# Side-chain swaps in a minibinder against CheW

The target is the chemotaxis protein CheW from Geobacteraceae.

Target sequence: MRVTSRGFIVFAVKGERYGLPLQVVAEVREPSRPVPVPRAPEFLCGAMNSHGRLVAILDLASLLGCRKTTPPGTFLVLDHSTANLALWVDGVEGFATEEGEGGADPPDNDFITRVVQSDRGAFKMLALDNVLKKMEEVFKQ

Starting binder sequence: RLREAFRSFTEIIDVMSDVFQEIIEKHGGNLDEEELKEIVDEKLDDFPEEFKDFFLAVLEESKEQ

Predicted structure:
Amino acid sequence: MRVTSRGFIVFAVKGERYGLPLQVVAEVREPSRPVPVPRAPEFLCGAMNSHGRLVAILDLASLLGCRKTTPPGTFLVLDHSTANLALWVDGVEGFATEEGEGGADPPDNDFITRVVQSDRGAFKMLALDNVLKKMEEVFKQ
Amino acid sequence: RLREAFRSFTEIIDVMSDVFQEIIEKHGGNLDEEELKEIVDEKLDDFPEEFKDFFLAVLEESKEQ
């Protein structure tokens, strides 16, 4: 598997900057009213139709231990080969490329891999694998 | 049903997403509510009724958008 990071999408969650590699995001769209998922925790706030596929909606602020995202926000729909998932965030700030030798130590937070220095300033790289792992643990026990 | 207690959320969503796509591709969303319920009952027969109702609600919300 070859991973090529040509850029990042930078987004806000409760005043903090986060980012993801652009290739894992298929679409940025306006929120729709999610259909609630039975028995799901609050951070899994619903699902929707995304171009003929059923996609779950994850309130990223809630997952991170913050207050729920304040409407309207923005949906970041992940590439379907990554997950049938959309992240509900406060908004998209733009696209960025990594610059400099930012090697700052990551925060003590399981959902952040590192801090990235970019042409748009610093952002926290979201640990998407750990987000997905958290989803896998729902309903197992 | 107890079967649902052993599935992860990801597995449930992935199964439902595959069935959802199949229904859209095969029928194009032109079925009435009763026809859709029959198909969903068949294709998701292992799921509790509340999950079938959820699935149908996602289909109906999409048609209104």
């Amino acid at each position: 598997m070859r991973v090529t990071s040509r850029g990042f999408i930078v987004f806000a969650v409760k005043g903090e900057r986060y980012g993801l590699p652009l290739q894992v995001v298929a679409e940025v769209r306006e929120p729709s009213r999610p259909v609630p998922v039975p028995r799901a925790p609050e951070f899994l706030c619903g699902a929707m139709n995304s171009h003929g596929r059923l996609v779950a909606i994850l309130d990223l602020a809630s997952l991170l231990g913050c207050r729920k995202t304040t409407p309207p926000g923005t949906f970041l729909v992940l590439d379907h080969s990554t997950a049938n998932l959309a992240l509900w965030v406060d908004g998209v700030e733009g696209f960025a490329t990594e610059e400099g030798e930012g090697g700052a130590d990551p925060p003590d937070n399981d959902f952040i891999t590192r801090v990235v220095q970019s042409d748009r300033g610093a952002f926290k790289m979201l640990a998407l694998d750990n987000v997905l792992k958290k989803m896998e643990e729902v309903f197992k026990q | 049903r107890l079967r649902e207690a052993f599935r992860s959320f990801t597995e449930i969503i992935d199964v439902m997403s595959d069935v959802f796509q199949e229904i859209i591709e095969k029928h194009g969303g032109n079925l009435d509510e009763e026809e859709l319920k029959e198909i969903v009952d068949e294709k998701l027969d292992d799921f509790p009724e509340e999950f079938k109702d959820f699935f149908l609600a996602v289909l109906e919300e999409s048609k209104e958008q």

All structures and outcomes described here are computed predictions, not laboratory measurements.

## Trial 1: D14N, D18E, F54T, F55T

In the D14N/D18E/F54T/F55T variant, the bond with the target is predicted to be weaker than in the starting design, which remains the reference, the best design so far. Binder F54 lies across a nonpolar patch formed by target V35, P36, V37, P38, A47 and L54. Threonine trades that packing for a hydrogen bond to the P36 backbone, while binder T55 only grazes target L54 and D18E breaks a salt bridge to target R53. Reduced nonpolar burial plausibly contributes.

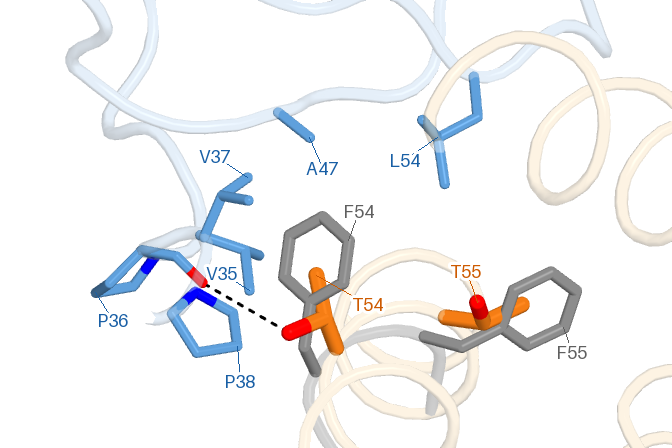
F54T and F55T, with old side chains in gray, new ones in orange and target V35 to P38, A47 and L54 in blue. These views use one predicted model apiece and draw its polar contacts as dashes; the text follows the consensus of the predictions, so the two can differ.

## Trial 2: I13F, D14Q, F51Y

The modelled interaction between the target and the I13F/D14Q/F51Y variant suffers. Binder F13 extends to target A47, but Q14 drops the hydrogen bond to target N84. Binder Y51 gains a hydrogen bond to the target P38 backbone while leaving R39 and F139. The loss cannot be assigned to any one swap.

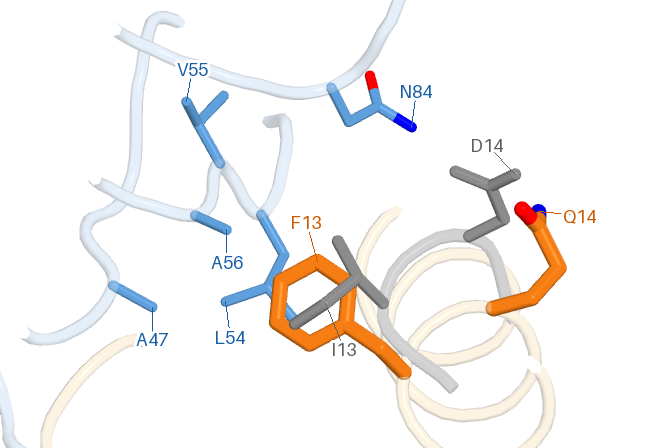
I13F and D14Q beside target A47, L54, A56 and N84.

## Trial 3: F9I, S17W, F54L

F9I, S17W and F54L together are predicted to give a far poorer binder than the reference. The variant cannot be placed reliably on the target. In the reference, binder S17 sits against target L54 and N84 and hydrogen-bonds to the L54 backbone, so tryptophan may be too bulky there.

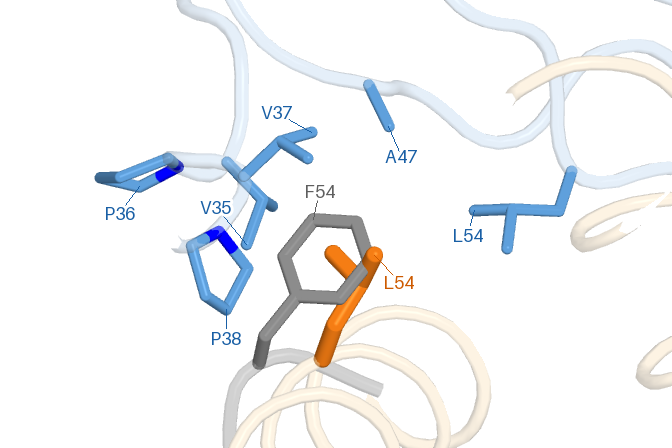
Binder swap F54L with target V35 to P38, A47 and L54.

## Trial 4: R7K, I12A, F20H, S62K

The R7K/I12A/F20H/S62K variant's computed binding falls far short of the reference. I12A removes contact with target F139, and S62K removes a hydrogen bond to target N49. Binder H20 bonds to the target G52 backbone but lacks phenylalanine's contacts with N49 and R53. These scattered losses may add up.

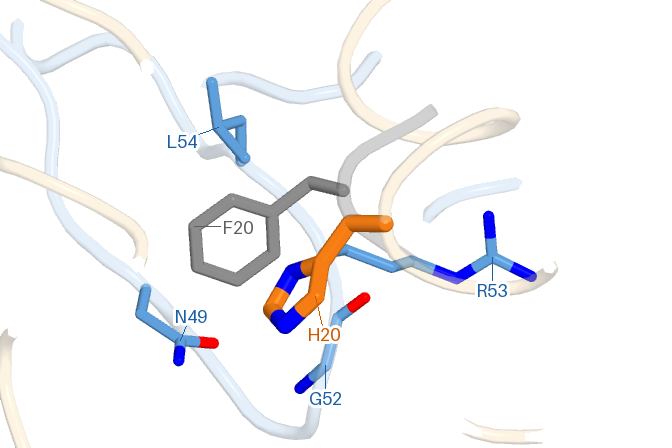
F20H next to target N49, G52, R53 and L54.

## Trial 5: F9M, E50D, F55H

In the F9M/E50D/F55H variant, binding is predicted to be stronger than in the reference. At the start of the binder's first helix, M9 keeps phenylalanine's contacts with target L44 and M135 but gives up the rest. Its backbone hydrogen bond moves from target V138 to M135, and binder T10 also bonds to the M135 backbone. Flexible methionine may let this segment settle more favorably, although no trial isolates it.

Binder D50 preserves the salt bridge to target R39, and H55 largely withdraws from target L54. All three swaps carry forward into the new reference.

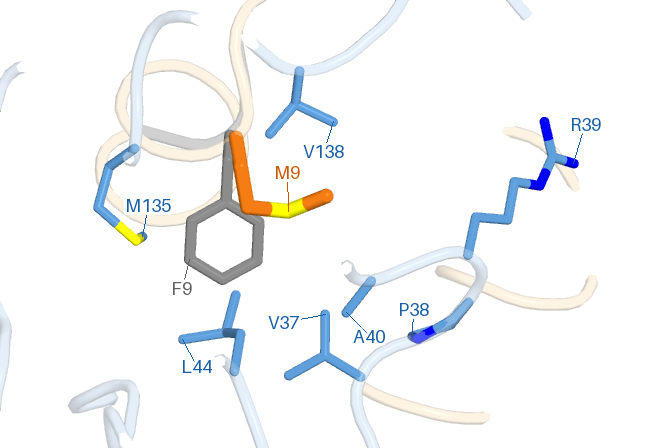
F9M among target V37, A40, L44, M135 and V138.

## Trial 6: E4S, S17M, H55Q, E61D

The predicted interaction between the target and the E4S/S17M/H55Q/E61D variant suffers severely, and no dependable bound arrangement emerges. In the reference, binder E4 and H55 make little or no contact, and E61 rests against target V35. As in trial 3, a larger residue displaces the hydrogen-bonding S17 of the binder, making that swap a plausible cause.

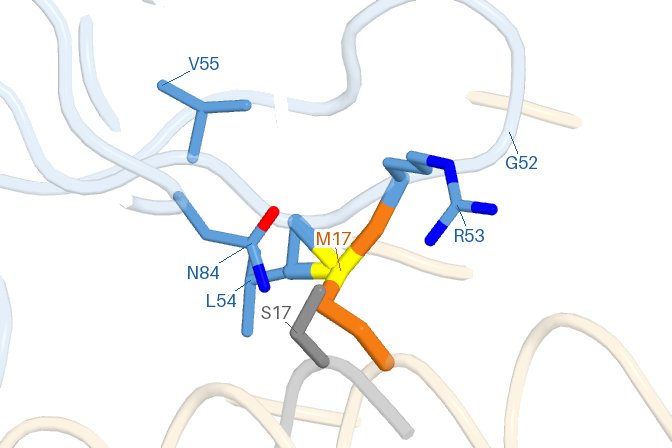
S17M near target G52 to V55 and N84.

## Trial 7: E4K, R7V, I24L, F54L

With E4K, R7V, I24L and F54L, the design is expected to be a poorer binder than the reference. Leucine at binder position 54 keeps target V35, V37 and L54 but loses P36, P38 and A47. The backbone hydrogen bonds from binder M9 and T10 to target M135 also disappear. A closer fit of binder L24 against target G52 apparently does not compensate.

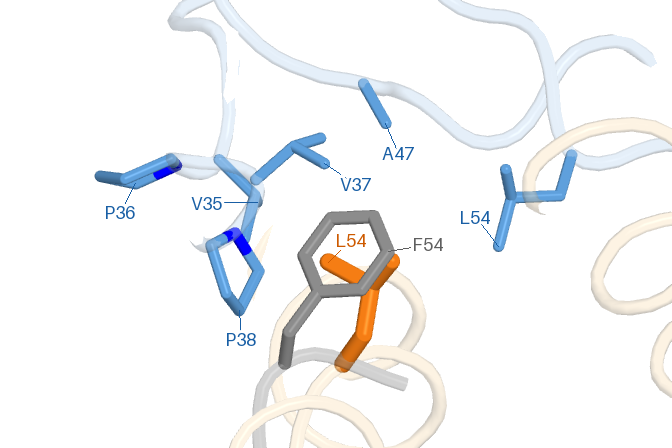
Binder swap F54L beside target V35 to P38, A47 and L54.

## Trial 8: A5I, Q21V, V58E

In predicted binding, the A5I/Q21V/V58E variant greatly underperforms the reference, and its position on the target is uncertain. Binder V58 previously nestles among target V35, M48 and L54, where burying a charged glutamate would probably be costly. Q21V also alters a residue that lies against target R53.

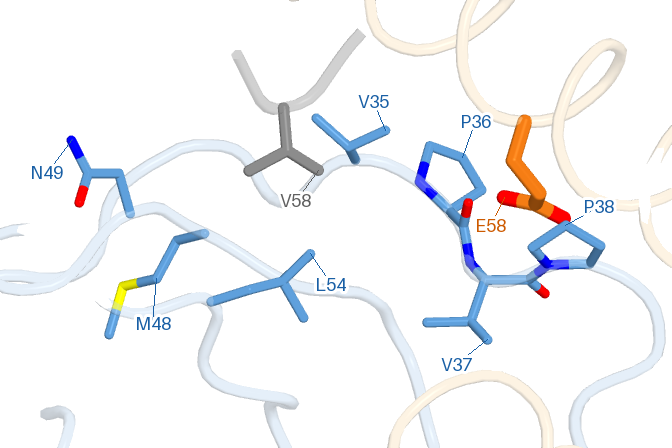
V58E, with the variant laid onto the reference pose, near target V35, M48, N49 and L54.

## Trial 9: D14N, Q21S, F51Y, S62A

In the D14N/Q21S/F51Y/S62A variant, the modelled bond with the target is stronger than in the reference. Binder Y51 stays against target P38 and R39 and adds a hydrogen bond to the P38 backbone. Binder S21 exchanges contact with target R53 for a hydrogen bond to the G52 backbone. Binder N14 retains the bond to target N84, and A62 still touches target N49 without serine's hydrogen bond.

Pairing with the target backbone may explain the gain, but D14N and F51Y each appear in an earlier losing combination, so context matters. All four swaps join the reference.

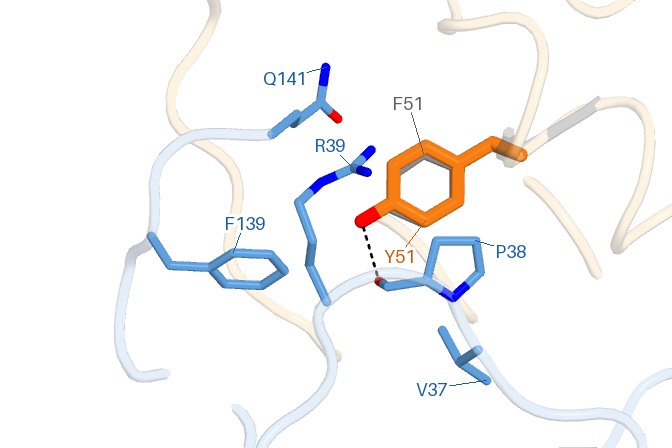
F51Y with target V37, P38, R39, F139 and Q141.

## Trial 10: R3L, R7G, F20M, Y51H

The computed interaction between the target and the R3L/R7G/F20M/Y51H variant suffers greatly, leaving no trustworthy placement. In the reference, binder R7 lies in a short strand, pairing with the target F139 backbone and bonding to Q141, and glycine may loosen that strand. The swaps also replace binder F20, which covers target N49 and G52 to L54, and binder Y51, which bonds to target P38.

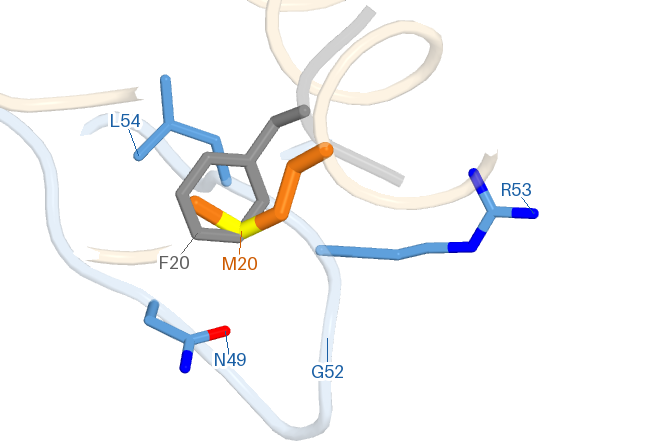
F20M beside target N49, G52, R53 and L54.

## Trial 11: F6Y, R7E, F54Y, E61K

F6Y, R7E, F54Y and E61K yield what is predicted to be a much poorer binder than the reference. The binder strand loses its packing against target V138 and K140 and its hydrogen bonds to F139 and Q141. Binder Y54 bonds to the target A47 backbone but leaves P38 and L54, while binder K61 bonds to the backbone of target R33 in place of N49. Release of the target's C-terminal segment may account for much of the decline.

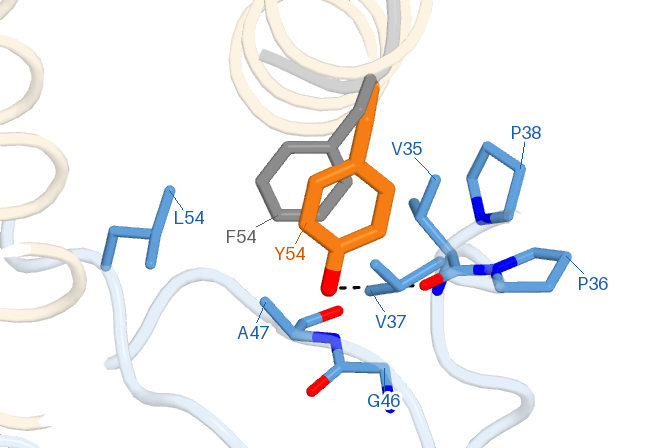
F54Y among target V35 to P38, G46, A47 and L54.

## Trial 12: F6M, S8V, S21A

The F6M/S8V/S21A variant's expected binding lags far behind the reference, and its bound geometry is unresolved. Beforehand, binder F6 contacts target V138 and K140, and binder S8 contacts target E136. Disturbing this strand may matter, as may removing the hydroxyl of binder S21 beside target G52.

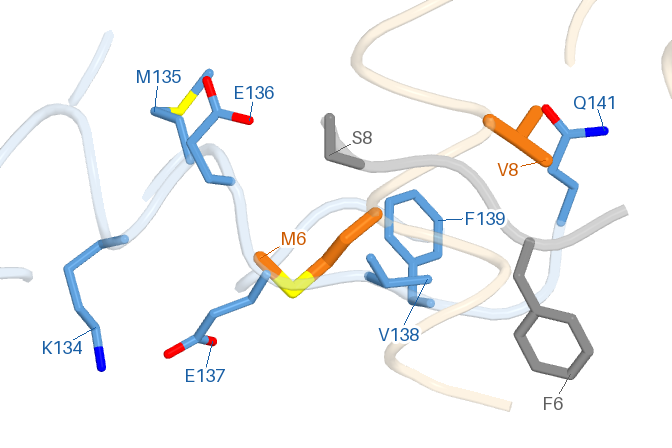
F6M and S8V, with the variant laid onto the reference pose, alongside target K134 to F139 and Q141.

## Trial 13: T10E, F47V, F54L

In the T10E/F47V/F54L variant, binding is modelled as weaker than in the reference. Binder T10 hydrogen-bonds to target M135 and E136, whereas glutamate loses those bonds and brings a negative charge close to E136, probably causing repulsion. Leucine at binder position 54 again covers less of the nonpolar patch, and binder V47 makes no lasting contact.

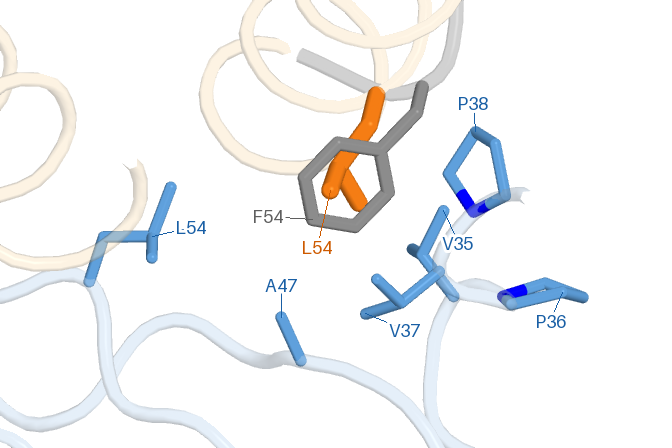
Binder swap F54L near target V35 to P38, A47 and L54.

## Trial 14: F6P, M9P, D50E, F54A

The interaction between the target and the F6P/M9P/D50E/F54A variant is predicted to suffer. Binder P6 loses target V138 and K140. Binder P9, lacking an amide hydrogen, gives up the backbone bond to target M135 and no longer reaches V37, A40 or L44. Binder A54 only skims its patch. Since binder E50 keeps the salt bridge to target R39, the other swaps are the likelier causes.

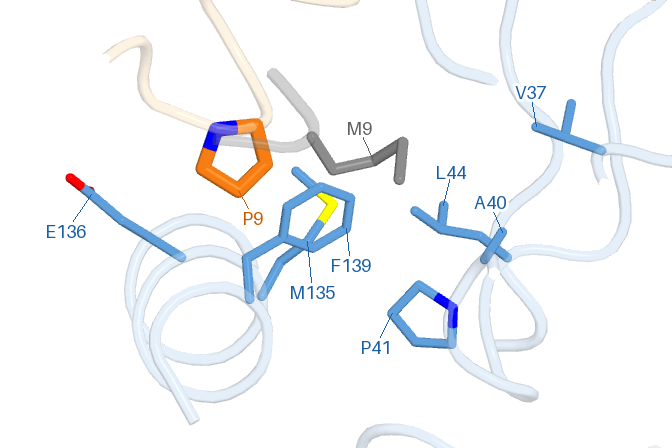
M9P with target V37, A40, L44, M135, E136 and F139.

## Trial 15: T10L, G29F, F54V

T10L, G29F and F54V leave predicted binding about on par with the reference, and they are not carried forward. Binder L10 loses the bond to target E136 but keeps its backbone bond and packing with M135, while binder F29 stays clear of the target. Binder V54 retains only target V35, V37 and P38, so an aromatic ring is not indispensable in this combination. Leucine touches the same residues in trial 13, so these contacts alone do not explain the differing outcomes.

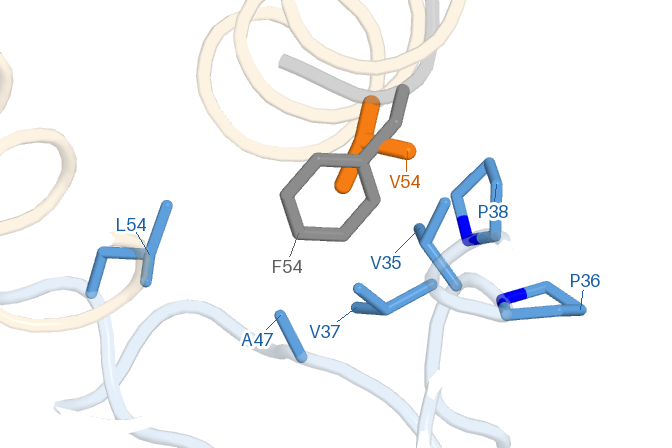
F54V beside target V35 to P38, A47 and L54.

## Trial 16: Y51R, A57S, E61K

In computed binding, the Y51R/A57S/E61K variant underperforms the reference by a wide margin and has no reliable placement. Arginine replaces the tyrosine lying against target P38 and R39, where it may be repelled by R39. A57S adds polarity beside target V35, and E61K replaces a hydrogen-bond partner of the target N49 backbone.

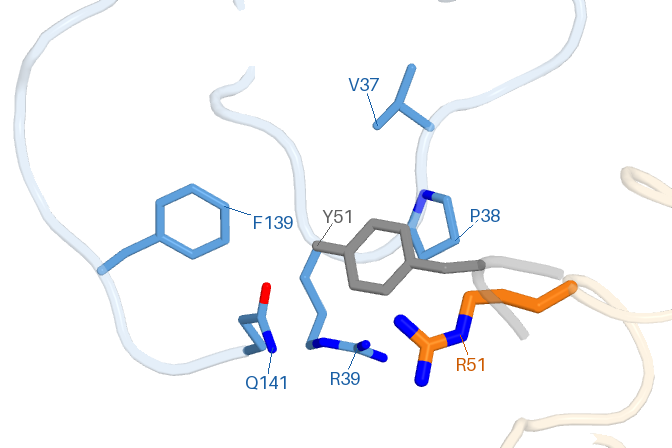
Y51R, with the variant laid onto the reference pose, near target P38, R39, F139 and Q141.

## The resulting design and what CheW favors

The best design is that of trial 9, carrying F9M, D14N, Q21S, E50D, F51Y, F55H and S62A. It is predicted to bind far better than the start, and its interface is modelled with confidence.

Final binder sequence: RLREAFRSMTEIINVMSDVFSEIIEKHGGNLDEEELKEIVDEKLDDFPEDYKDFHLAVLEEAKEQ

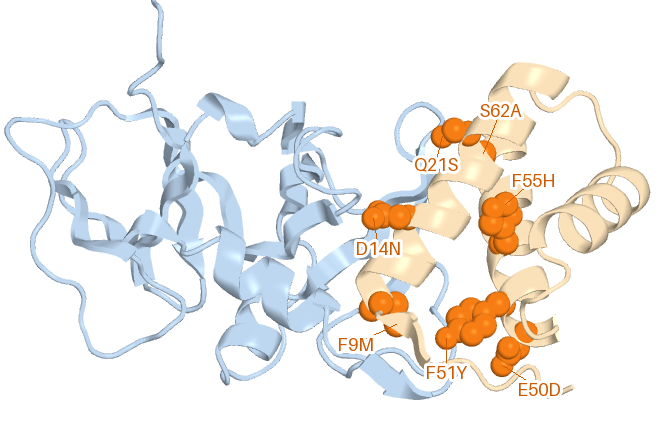
The final complex, with the target in pale blue, the binder in pale orange and side chains that differ from the start as orange spheres.

The predictions favor a nonpolar core edged by hydrogen bonds to the target backbone, though each positional preference is inferred from combined swaps. The core uses binder M9 against target L44 and M135, binder I13 and F20 around target L54, and binder F54 and V58 over the patch around target V35. Position 54 suits phenylalanine, with valine tolerated in one combination.

At the edges, the favored binder has small hydroxyl side chains at 17 and 21 and tyrosine at 51, bonding to the backbones of target L54, G52 and P38, respectively. It keeps an acidic residue at 50 for target R39 and a short polar one at 14 for target N84. Binder residues 6 to 10 hold the target's C-terminal segment through packing and backbone pairing.

The predictions disfavor combinations that put glycine or proline in that binder stretch, bulk at 17, negative charge at 10 or 58, or positive charge at 51 or 61, as well as those that replace binder F20.